Target, a bacterial nitroreductase: MGPQSRADLARALAPLAAHQPDPGKAARVLSKLTAPPLTILVLSVPIPGHKVPEWEQQLSAGAVCMNLEHAANALGYTASWITDWYSYDPEALALYEVRAGERVAGFIHIGTLAEPPLERPRPDVAALTTWRD

Starting minibinder: SNGLTLEEARRALPRYQRLLRRAERDGDDVAAGAYSAAVILAQILIPSKETGRANGLPEDAPYMAILRV

Predicted starting complex, target first:
């Protein structure tokens, strides 16, 4: 999807942003879809009836997202794994040609100065950990 | 003024392909995973930048690729 197709996508998403719970914020986040030099939209495409359970196939899509971030860093670039309202809204998904049974795993934005990293809450590992004998 | 040029991607692809093959021979699964992802990134970037150049777009023109996994 080249620059013109990304701009067309952002224009098509703008009316859908108006129907989100916070329309102003929903509209503001759309600039992320057109500004980064490279964006990889990762879709989880589980195979129904496969011997590998669907949940495990979806987890593998998440591992791909993480590996793409690490690969970008190894090449000397910044990377961000982002989702937002347009990763879930059914009308938005139709614009990326997301098919039945497919899910957005994330948008991987790659650049040198794309956007500042946001500080994220860290989990309390002890509170999340259970030990058994 | 962006680190994602066509020339950089063209140089990176064969380099990471060689590193991937070495990691595979050595049984280094962690390195092989990282190099495989770098190969994928270069393989996405090159045709995107080639298409942009053919259409007269600037080198830093933004692209989006769709990867199904």

The binder's last strand, residues 63 to 69, pairs with the target backbone from P37 to V45, while its second helix lies against target N67, A71 and L75. All structures and binding outcomes here come from prediction, not measurement. Each step edits the reference, the best design so far.

## Step 1

Q: Does A to S at position 38, with L to E at position 45, strengthen predicted binding?

A: No, it weakens, and the binder cannot be placed reliably. Binder L45 lay against target L38, which may tolerate a charged neighbour poorly, though S38 could also contribute.

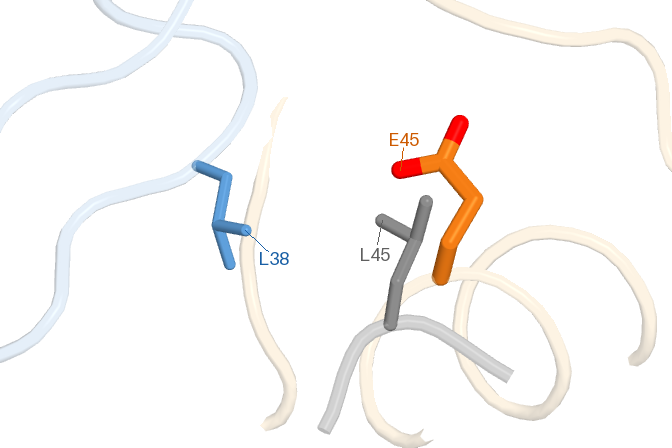
L to E at position 45 on the earlier pose, near target L38 (old side chain gray, new orange, target blue). In every panel, a dashed line is a polar contact in that particular model; the text counts only contacts that most of the models share.

## Step 2

Q: Would L to F at position 57 be a gain or a loss for predicted binding?

A: A gain, and this becomes the reference. The ring drops leucine's contact with target P3 and finds no steady replacement. The benefit may be indirect: binder I40 and I44 now reach target L68 and L38, and binder L4 hydrogen-bonds to target Y77's backbone.

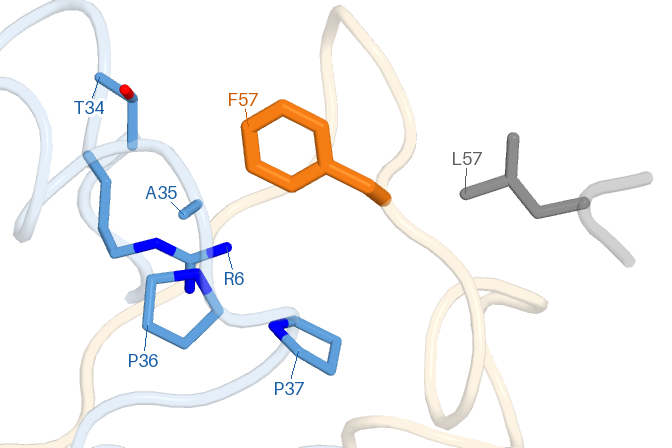
L to F at position 57 on the new pose, near target R6, P36 and P37.

## Step 3

Q: Would N to P at position 2, with A to F at position 34, disrupt modelled binding?

A: No, they enhance it, and both are kept. Position 2 stays peripheral. In the second helix, A34 only grazed target N67, whereas F34 covers target H70, A71 and A74, a plausible but unisolated source of the gain.

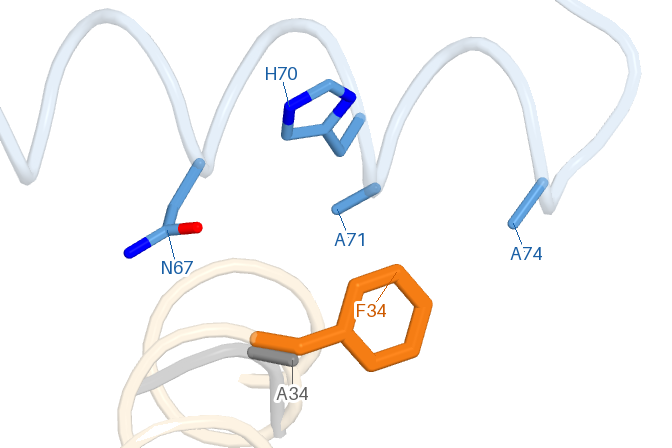
A to F at position 34, with target N67, H70, A71 and A74.

## Step 4

Q: With Y to N at position 16, is the variant expected to bind better or worse?

A: Worse than the reference. Tyrosine reached from the first helix to target L75; the shorter, polar asparagine loses that hydrophobic contact.

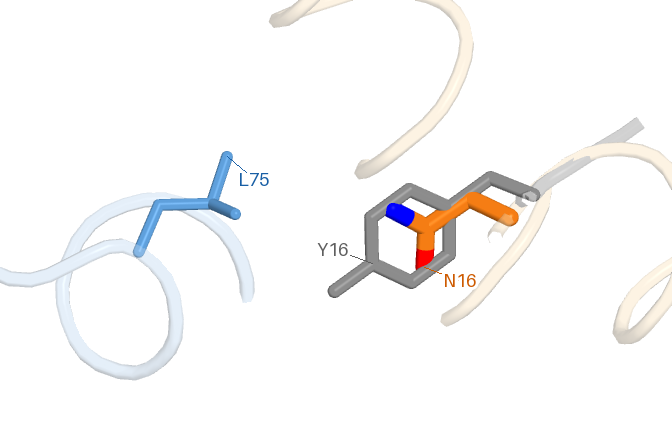
Y to N at position 16, with target L75.

## Step 5

Q: Does I to M at position 40, with A to P at position 65, bring stronger predicted binding?

A: No, it weakens. M40 loses isoleucine's contact with target L68. P65 touches target L38 but gives up the strand's hydrogen bonding to target T39, consistent with proline lacking a backbone NH.

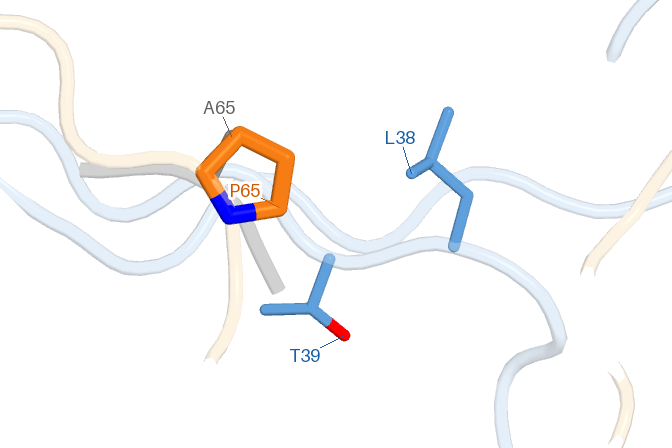
A to P at position 65, with target L38 and T39.

## Step 6

Q: Would F to L at position 34, with R to Q at position 68, be a computed gain or loss?

A: A loss. L34 keeps target H70 and adds N67 but leaves A71 and A74. Neutral Q68 still touches target L43 and V45, without arginine's salt bridge to E102 or hydrogen bond to the E97 backbone. Either edit could be responsible.

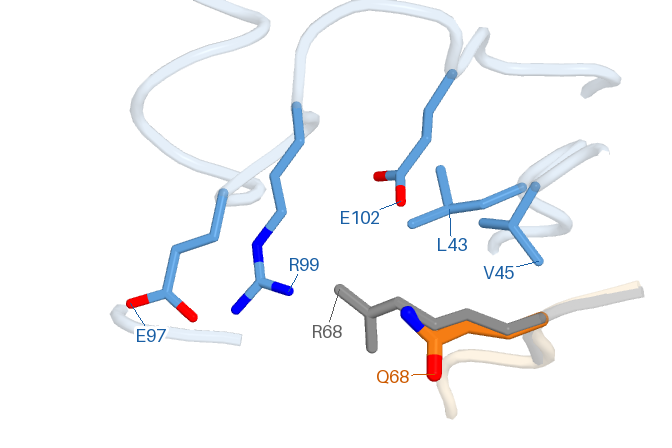
R to Q at position 68, with target L43, V45, E97, R99 and E102.

## Step 7

Q: Would F to N at position 34 disrupt predicted binding?

A: Yes, severely. Asparagine merely brushes target N67 and H70. As a lone edit, it suggests that the ring's nonpolar cover over target H70, A71 and A74 matters.

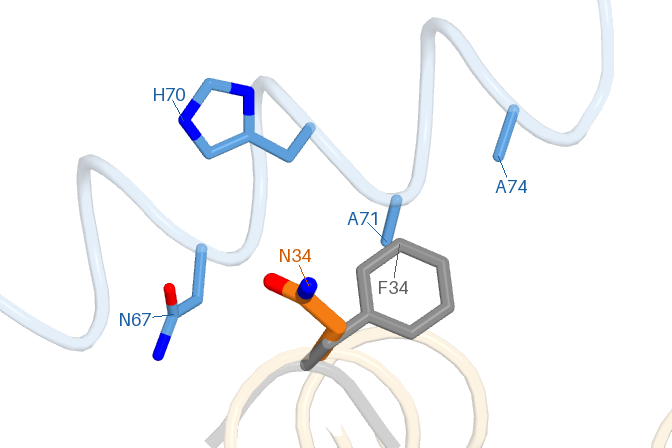
F to N at position 34, with target N67, H70, A71 and A74.

## Step 8

Q: Is P to V at position 2, with L to E at position 41, expected to bind better or worse?

A: Far worse, with no dependable placement. Binder P2 was marginal, while L41 sat against target A71, A72 and L75. Burying a charge there is the likelier problem.

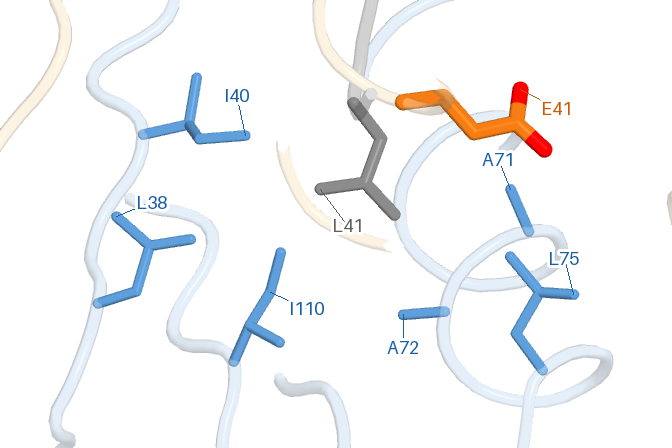
L to E at position 41, with target A71, A72 and L75.

## Step 9

Q: Does R to F at position 68 strengthen modelled binding?

A: No, it weakens greatly and the binder shifts. F68 holds no steady contact, forfeiting arginine's links to target E97 and E102. Binder R53 takes up the E97 backbone, apparently without compensating.

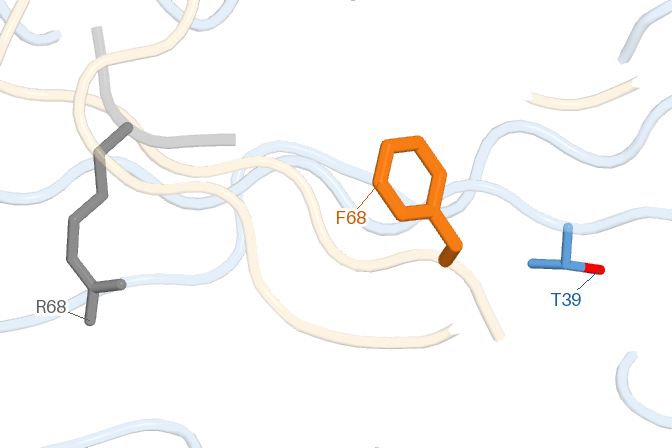
R to F at position 68 on the new pose, near target T39.

## Step 10

Q: Would F to M at position 34, with L to H at position 41, be a predicted gain or loss?

A: A large loss, leaving the binder's placement uncertain. Both original side chains met the target helix around A71. Flexible methionine may replace the ring poorly, and polar histidine may not suit leucine's hydrophobic seat.

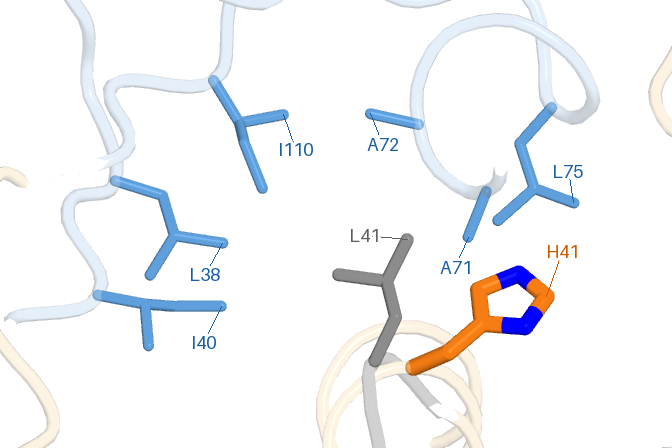
L to H at position 41, with target A71, A72 and L75.

## Step 11

Q: Would P to R at position 47, with Y to F at position 63, disrupt computed binding?

A: No, they enhance it, giving a new reference. Neither residue at position 47 holds the target steadily. F63 keeps target P3 and the strand pairing, leaves L38 and gains a backbone hydrogen bond with target R6. Replacing proline might also steady the binder's helix, so credit is unresolved.

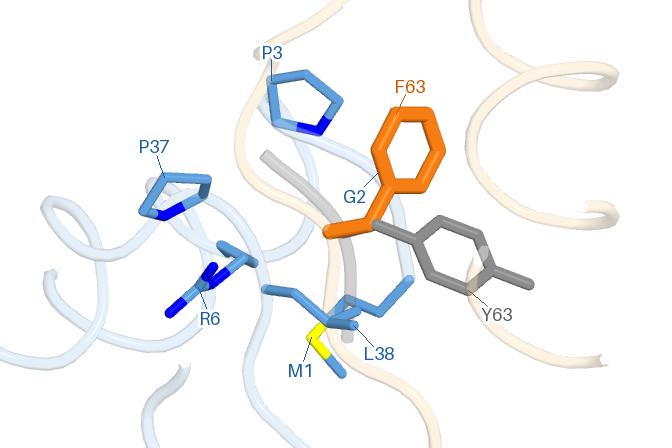
Y to F at position 63, with target P3, R6, P37 and L38.

## Step 12

Q: Is G to W at position 3, with V to Y at position 69, predicted to bind better or worse?

A: Worse. Glycine hardly met the target, whereas W3 spreads over target P37, L38, Y77, I110 and G111. Y69 keeps valine's contacts and adds target S60. Binder L45 loses target Y77, but the contacts do not clearly explain the decline.

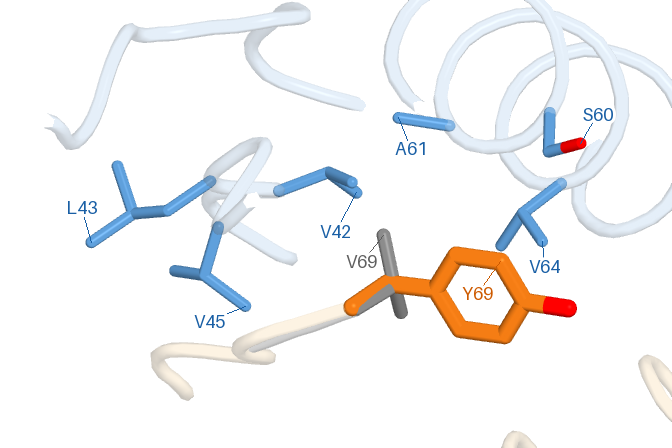
V to Y at position 69, with target S60, A61 and V64.

## Step 13

Q: Does A to F at position 65, with V to K at position 69, bring stronger predicted binding?

A: No, it weakens. F65 adds target L38, K69 loses target A61, and both keep their backbone pairing. The binder shifts and its L45 and L67 lose target L38 and I40, perhaps through crowding.

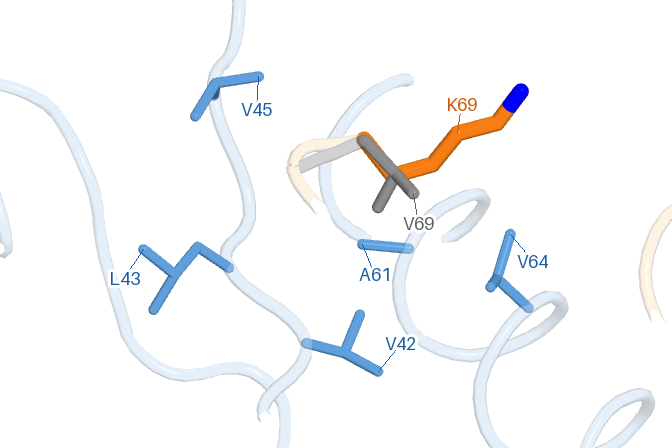
V to K at position 69, with target V45, A61 and V64.

## Step 14

Q: Would L to W at position 4, with F to Y at position 63, be a modelled gain or loss?

A: A loss. W4 keeps target L75 and Y77 and adds a hydrogen bond to the L75 backbone. Y63 trades target P3 for G2 with its hydrogen bonds intact. These small differences leave the cause unclear.

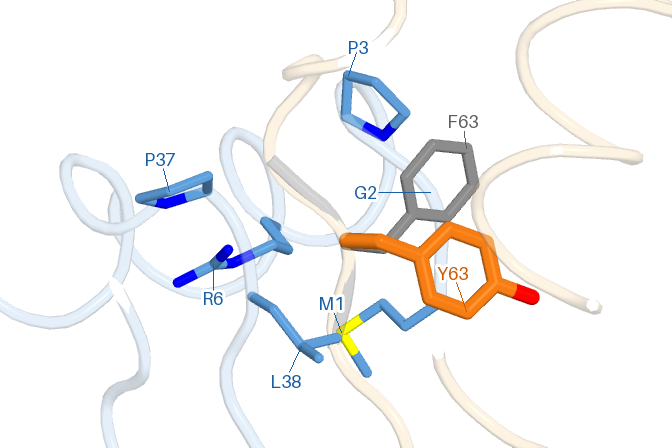
F to Y at position 63, with target G2, P3, R6 and P37.

## Step 15

Q: Would F to W at position 34, with L to M at position 45, disrupt predicted binding?

A: Yes, severely. W34 keeps target A71 and A74 but loses H70; M45 keeps target Y77 but loses L38. Both remain hydrophobic, so shape probably matters too.

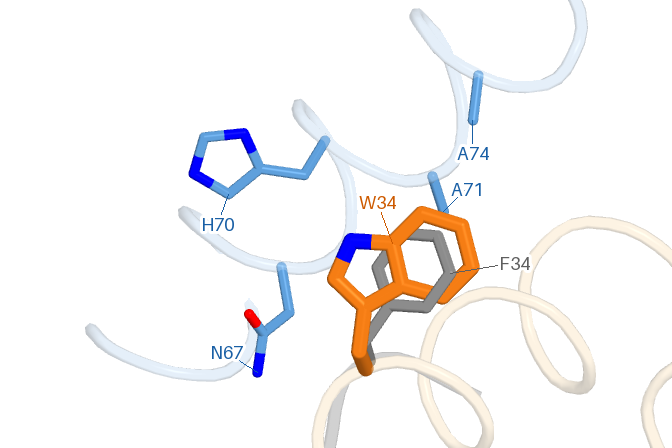
F to W at position 34, with target H70, A71 and A74.

## Step 16

Q: Is P to K at position 2, with R to F at position 68, expected to bind better or worse?

A: Worse. Like proline, K2 only skims target T112. This time F68 rests on target L43 and V45, but again cannot supply arginine's bonds to E97 and E102.

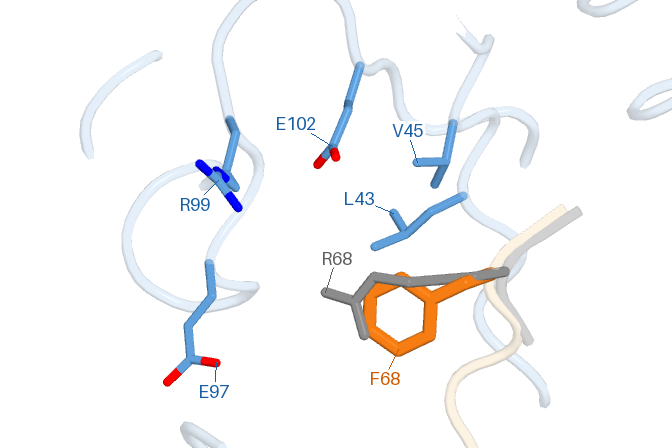
R to F at position 68, with target L43, V45, E97 and E102.

## Step 17

Q: Does D to V at position 60 strengthen computed binding?

A: No, it weakens. Aspartate only grazed target P37, and valine makes no lasting contact. That explains little; the binder's loop may simply prefer aspartate.

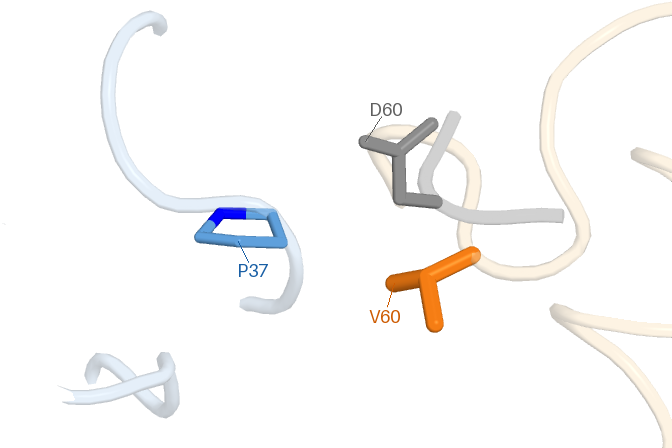
D to V at position 60, with target P37.

## Step 18

Q: Would M to Q at position 64, with R to I at position 68, be a predicted gain or loss?

A: A large loss. The binder shifts, moving position 64 from target M1 and T39 to S60, A61 and V64. I68 loses arginine's partners and only brushes target T39, suggesting the strand has left its original alignment.

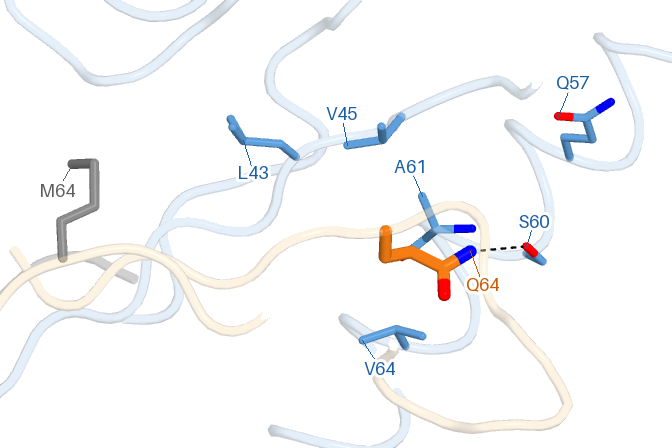
M to Q at position 64 on the new pose, near target S60, A61 and V64.

## What the predictions favor

The best design comes from step 11 and carries P2, F34, R47, F57 and F63. Its predicted binding is far better than the start's, with a confidently modelled interface.

Final sequence: SPGLTLEEARRALPRYQRLLRRAERDGDDVAAGFYSAAVILAQILIRSKETGRANGFPEDAPFMAILRV

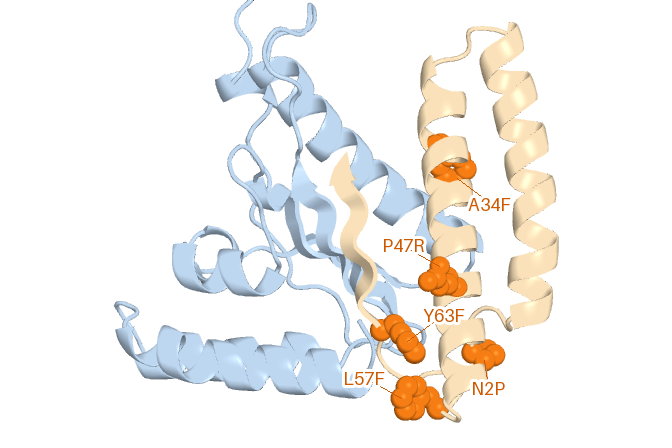
The final complex, target pale blue and binder pale orange, with changed side chains as orange spheres.

The predictions favor a binder strand at positions 63 to 69 paired with target P37, T39, L41, L43 and V45. It does best with F63 by target P3, M64 by M1, small A65, compact V69, and R68 reaching target E102 and the E97 backbone.

They also favor well-fitted nonpolar side chains beside it: binder F34 over target H70, A71 and A74; L41, Y16 and L4 around target L75; and I44 and L45 on target L38. Loop residues F57 and D60 are worth keeping, for less clear reasons.

The models argue against polar replacements at positions 16, 34, 41 and 45, proline within the strand, losing R68, and bulk added merely for more contact, although several of these lessons rest on paired edits.